# Refining a minibinder against a HEAT repeat protein

The target is a HEAT repeat domain-containing protein from Terriglobia.

Target sequence: MRYQAVVERSRAEVESLLQSSDEQQISNALLSAAYYDPDWKWVQEKCLAFSYHRASAVRWNAATCFGHLARIHRQLDLEIVLQRLEELRADPLVKSSVEDALDDIRFYMKFQ

Starting binder: NPDERDPVSRRQRKELAKAANAGDAARIAEVLQDVFRRNGFPPEWDDLLAEIARQDPGIIQRMASAMLRMDDDEFNEAVDEWERAQ

Folding the sequences together gives this model.
């Protein structure tokens, strides 16, 4: 088994993988978009939509990606994202990724 | 820019460095599992990391050090060494 960094994918490839029934492919697409797509708002919209997904792994990765957006772009719609993260925080299956995302947001989005 | 692709969060980096410095193989595996989960890697990594830590603490130590340096080649060389010994 080999470790590989998060793969860069085109927007068209991301959109195709987001239609998959395979939750690993969906999560990989969200991560690729968060790491590499320059349009943070488009990525945020996808992460918000998939934060409601029936698979906990997908919701978990959607939450993680809000943290990546804060780290990489230093931009989020904070009111919307923080509200969604607070809702997800009540779910023990995804709470750990929510806490990590909140830590990233507090650190990288802090105004001084 | 280098930290834009860093799979390890600020919190996880501290925990991974602490575990590596203590030689705590089980804790290293737990932190790496969390890092890999956070970055959408296949769930088979959970069992692999736990087994490496149990069987060869030296190899999981090398993997932690490689991750902290973002040295993917060294990380994979350590995994390959363990797999050859199986």
């Amino acid at each position: 088994m080999r470790y590989q960094a998060v793969v860069e994918r085109s927007r068209a490839e991301v959109e195709s993988l987001l239609q998959s029934s395979d939750e690993q492919q969906i999560s990989n697409a969200l991560l690729s978009a968060a790491y590499y797509d320059p349009d943070w708002k488009w990525v945020q919209e996808k992460c918000l939509a998939f934060s409601y997904h029936r698979a906990s792994a997908v919701r978990w990765n959607a939450a993680t990606c809000f943290g990546h957006l804060a780290r990489i772009h230093r931009q989020l719609d904070l009111e919307i994202v923080l509200q969604r993260l607070e809702e997800l925080r009540a779910d023990p299956l995804v709470k750990s990724s929510v806490e990590d995302a909140l830590d990233d947001i507090r650190f990288y989005m802090k105004f001084q | 820019n280098p930290d834009e692709r860093d799979p390890v969060s600020r919190r996880q980096r501290k925990e991974l460095a602490k575990a590596a410095n203590a030689g705590d193989a089980a804790r290293i595996a737990e932190v790496l599992q969390d890092v890999f989960r956070r970055n959408g890697f296949p769930p088979e990594w959970d069992d692999l990391l736990a087994e490496i830590a149990r069987q060869d603490p030296g190899i999981i130590q090398r993997m932690a050090s490689a991750m902290l340096r973002m040295d993917d080649d060294e990380f994979n060389e350590a995994v390959d060494e363990w797999e050859r010994a199986q």

Nothing here is measured in a lab: every structure and outcome is a computed prediction.

## 1. F36L+R37E

How does F36L+R37E change affinity for the target?

Result: Predicted affinity stays about the same. In the binder's second helix, leucine rests against target Y3 as phenylalanine did. Position 37 only grazes target W60 and N61 with either charge, which may explain why the reversal is tolerated. The starting binder remains the parent sequence.

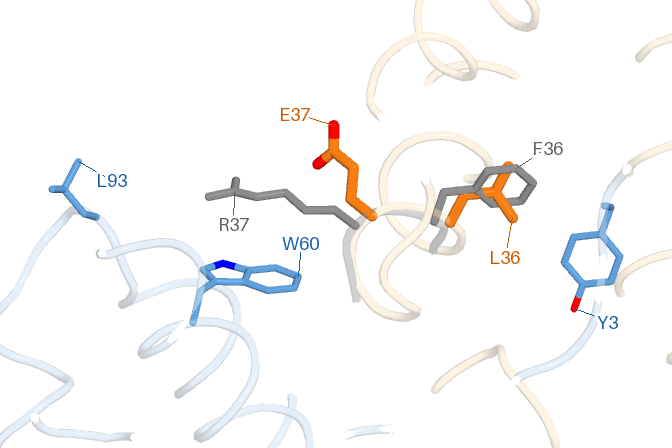
F36L+R37E near target Y3, W60 and L93, with old side chains gray, new ones orange and target residues blue. Dashes in these pictures mark polar contacts in a single prediction; a bond that most other predictions lack is treated as absent in the text.

## 2. E4A

True or false: the E4A candidate binds less tightly than the parent sequence.

Result: False; modelled binding is roughly equal. This loop position trades a backbone hydrogen bond to target R71 for faint contact with target Y35, R71 and I72. The glutamate seems dispensable, though alanine is not adopted.

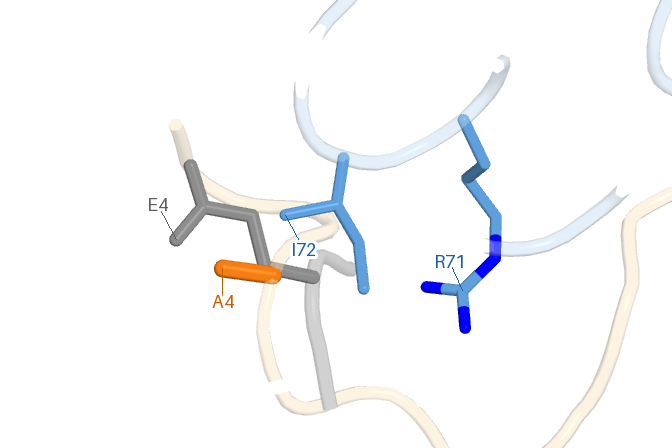
E4A beside target R71 and I72.

## 3. R11H

Would R11H count as an affinity-maturing replacement?

Result: No, predicted affinity stays flat. In the first helix, a salt bridge to target D103 gives way to histidine lying against target D100. Binder R38 also shifts its salt bridge from target D104 to D100, and such rearrangements may offset the loss. R11 stays.

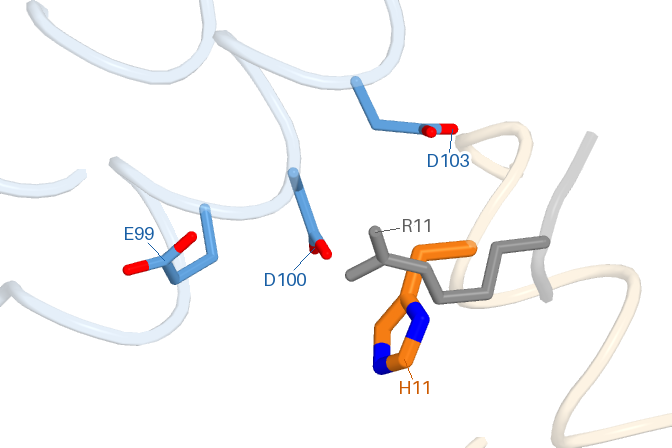
R11H with target E99, D100 and D103.

## 4. D72I

Judge the D72I candidate: does binding drop?

Result: No, it is predicted to climb. Both side chains reach target Y3 from the fifth helix, but hydrophobic isoleucine plausibly suits an aromatic ring better than a charged aspartate does.

Elsewhere, binder S9 gains a hydrogen bond to target D100, and binder R10 and R11 reach target Y108 and E99, respectively, although binder W45 leaves Y3. D72I joins the parent sequence.

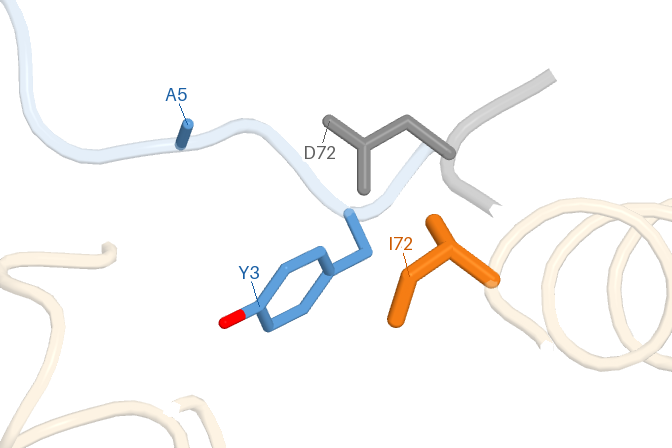
D72I next to target Y3 and A5.

## 5. R38M

What is the verdict on R38M: tighter, looser or the same?

Result: Looser, by prediction. From the second helix, R38 touches target T64 and H68 and forms a salt bridge with target D104, despite sitting near the target's positive R71. Methionine contacts target W60 and T64 but cannot pair charges. Losing the bridge may outweigh any relief from repulsion.

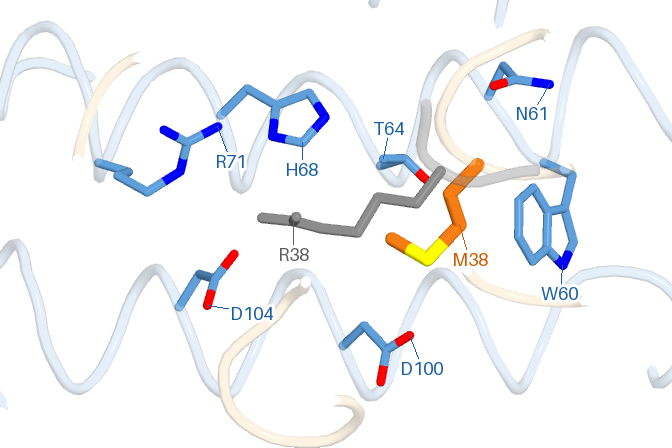
R38M among target W60, T64, H68, R71 and D104.

## 6. P2A+R37N

Does P2A+R37N weaken binding?

Result: Yes, it is expected to. Binder loop position 2 has no lasting target contact either way. R37 leans on target W60, whereas the shorter asparagine only skims W60 and N61. That could be the cost, but the two replacements are not tested separately.

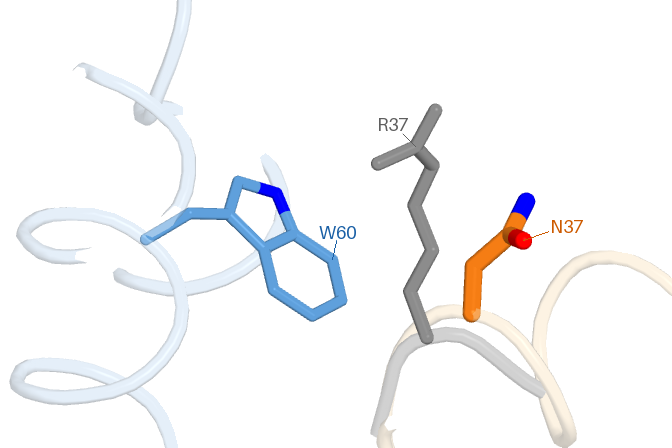
R37N beside target W60.

## 7. R11K

What does R11K do to affinity?

Result: It lowers predicted affinity. R11 now lies against target E99 and D103 and forms a salt bridge with D100. Lysine keeps the charge but hardly reaches D103, and binder S9 and R10 lose their contacts with target D100 and Y108. Histidine was tolerated before this network formed, so arginine's value may depend on its surroundings.

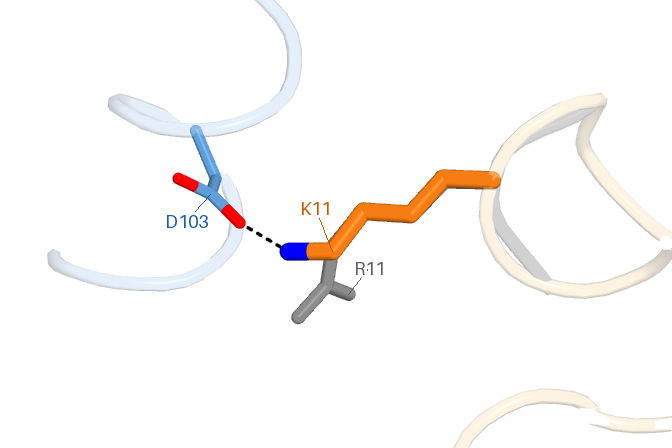
R11K near target D103, with the old binder laid onto the new pose.

## 8. R10F+R11E

True or false: R10F+R11E binds less tightly than the parent sequence.

Result: True, and the predicted loss is large. In the parent sequence, R10 and R11 form salt bridges with target D103 and D100. The candidate cannot be placed reliably on the target, so its contacts are unknown. Removing both positive charges and adding a negative one probably clashes with this acidic patch.

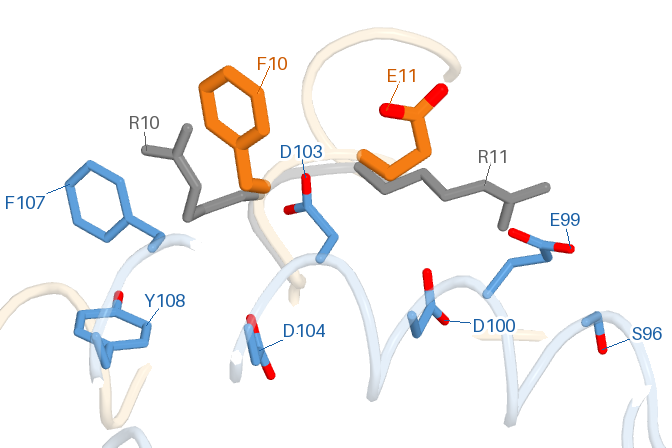
R10F+R11E laid onto the earlier design's pose, near target E99, D100, D103, F107 and Y108.

## 9. F41Q

Would F41Q be considered affinity-maturing?

Result: Yes, computed affinity rises. In the loop after the second helix, glutamine keeps phenylalanine's contacts with target Y3 and Q4. It adds a hydrogen bond to the backbone of Q4, while its own backbone bonds to target Q24. An amide appears to suit this partly polar site, and F41Q is carried forward.

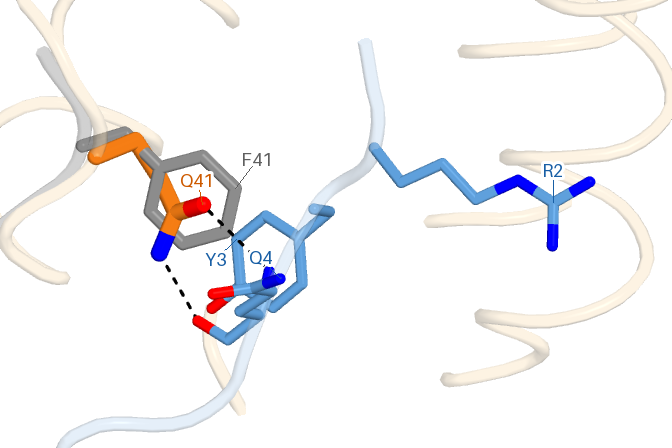
F41Q with target R2, Y3 and Q4.

## 10. D34S+I72Y

Judge D34S+I72Y: does binding drop?

Result: Yes, modelled binding drops. D34, in the second helix, touches target W60 and hydrogen-bonds to target S96. Serine loses that bond and scarcely meets W60. Tyrosine at binder position 72 still contacts target Y3, though its bulk may fit less well. Either replacement could be responsible.

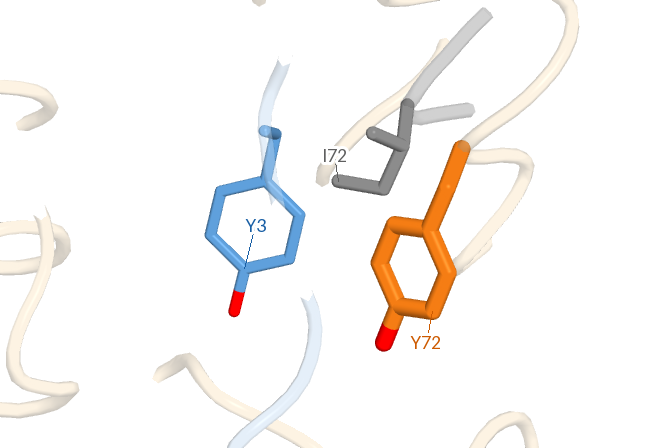
The binder's I72Y beside target Y3.

## 11. N39S+D80W

Is binding tighter, looser or the same with N39S+D80W?

Result: Looser, the prediction says. At the end of the second helix, N39 hydrogen-bonds to target Y3 and Y35, and serine keeps only the Y3 bond. In the fifth helix, tryptophan touches target R2 but gives up aspartate's salt bridge to it. Both polar losses are plausible causes.

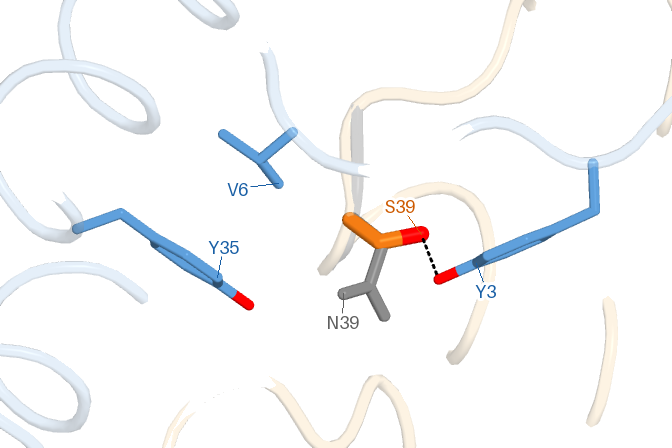
N39S among target Y3, V6 and Y35.

## 12. N39K+L48M

Does N39K+L48M weaken binding?

Result: Yes, predicted binding weakens. Lysine stays against target Y3 but lacks asparagine's hydrogen bonds to Y3 and Y35. In the third helix, methionine meets target M1 as leucine did. The contacts point toward position 39, although this pair cannot isolate it.

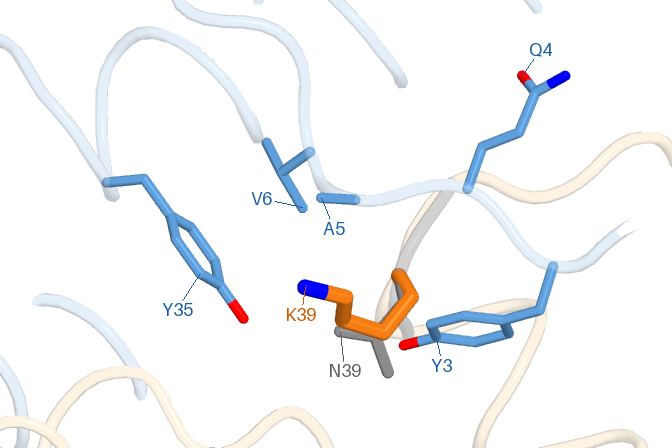
N39K near target Y3, Q4, V6 and Y35.

## 13. Q41E

How does Q41E change affinity?

Result: Predicted affinity falls sharply. Glutamate keeps the Y3 contact and the bond to the target's Q4 backbone, but loses its packing against Q4 and its backbone bond to target Q24. Binder N39 also loses its bond to Y3. Since the shape hardly changes, the likely problem is placing a negative charge here.

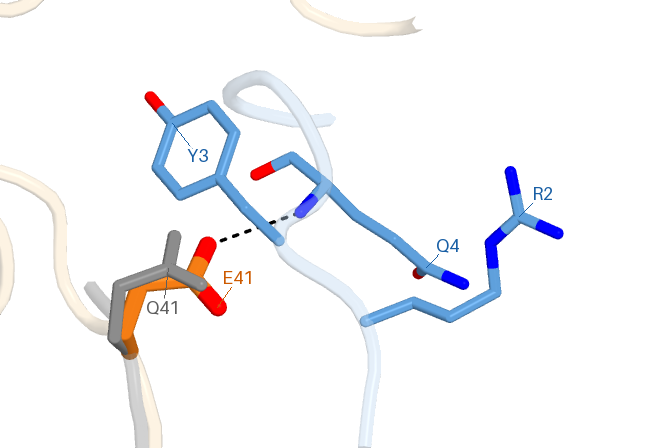
Q41E with target R2, Y3 and Q4.

## 14. P7F

True or false: the P7F candidate binds less tightly than the parent sequence.

Result: False; computed binding is about equal. Phenylalanine in this loop settles against target Y3, which proline only brushes. However, hydrogen bonds from binder E4 to target R71 and from binder N76 to target Y3 disappear, perhaps cancelling the gain. P7 stays.

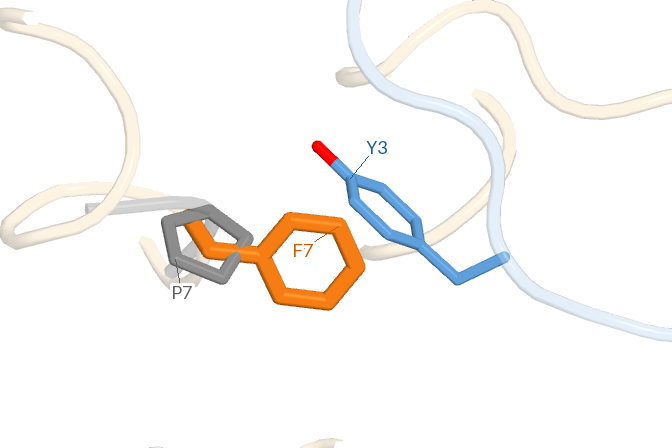
P7F next to target Y3.

## 15. R38Q+Q41F

Would R38Q+Q41F mature affinity?

Result: No, it erodes predicted affinity. Glutamine at 38 hydrogen-bonds to target T64 and D100 but forfeits the salt bridge to D104. Restoring phenylalanine at 41 removes the bonds to target Q4 and Q24. The outcome agrees with the earlier single replacements, which favor arginine and glutamine at these respective positions.

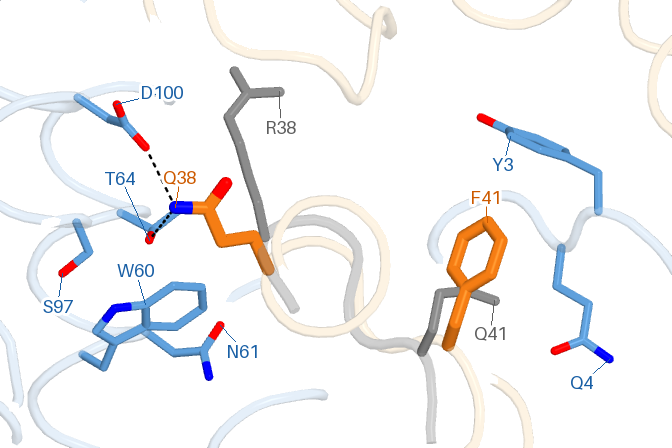
R38Q+Q41F with target Y3, Q4, W60, T64 and D100.

## 16. E4L+F36M

Judge the E4L+F36M candidate: does binding drop?

Result: No, modelled binding climbs. Leucine gives up the backbone bond to target R71 and nestles against target Y35 and I72, a plausible hydrophobic match. Methionine preserves contact with target Y3.

Nearby, binder R37 gains a backbone bond to target N61, while binder N39 loses its bond to Y35. Neither replacement can be credited alone, and both enter the parent sequence.

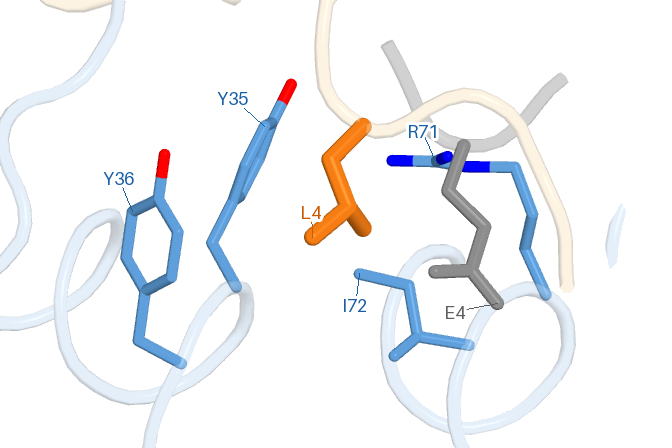
E4L among target Y35, Y36, R71 and I72.

## 17. W45I+I72Y

What is the verdict on W45I+I72Y: tighter, looser or the same?

Result: Far looser, by prediction. From the third helix, W45 spans target M1, R2 and Y3, whereas the smaller isoleucine reaches only M1. Binder Y72 still touches Y3. Losing tryptophan's broad surface probably matters, but I72Y also appears in another weakened candidate and may share the blame.

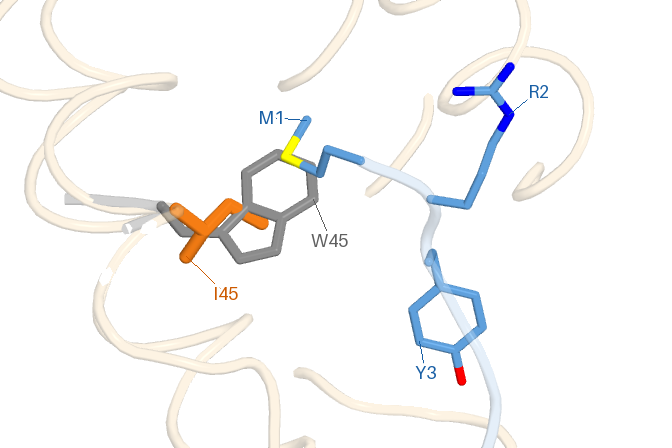
W45I beside target M1, R2 and Y3.

## What the predictions favor

The best design is candidate 16, which carries E4L+F36M+F41Q+D72I. It is predicted to bind far better than the starting binder, with a confidently modelled interface.

Final binder: NPDLRDPVSRRQRKELAKAANAGDAARIAEVLQDVMRRNGQPPEWDDLLAEIARQDPGIIQRMASAMLRMDIDEFNEAVDEWERAQ

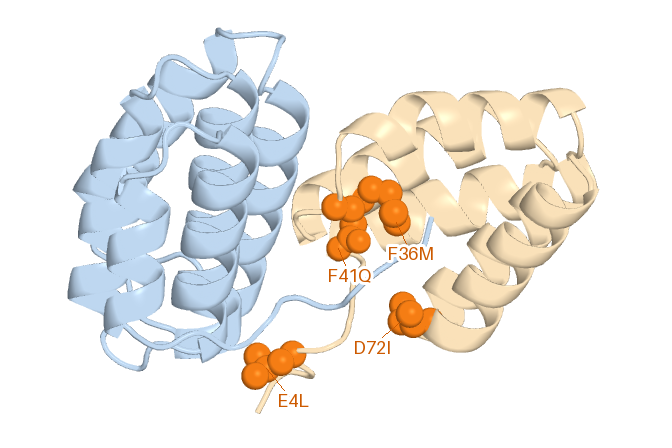
The final complex, with the target pale blue, the binder pale orange and side chains that differ from the start as orange spheres.

Around the target's M1, R2 and Y3, the predictions favor a largely hydrophobic cradle. The binder's M36, W45, L48, M67, I72 and F75 supply it, while binder D80 pairs with R2. Isoleucine over aspartate at 72 is the clearest lesson here, and an extra aromatic ring at 7 brings no net gain. Leucine at binder position 4 appears to suit target Y35 and I72, though it is tested only alongside F36M.

Beside that cradle, the predictions favor neutral hydrogen-bonding side chains: glutamine at binder position 41 and, less certainly, asparagine at 39. Toward the target's acidic stretch from E99 to D104, they favor arginines at binder positions 10, 11 and 38.

The replacements to avoid are glutamate at 41, lysine at 11, methionine at 38 and the loss of both first-helix arginines. Paired replacements also argue, more tentatively, against shrinking binder D34, R37 or W45, putting tryptophan at 80, or placing tyrosine at 72.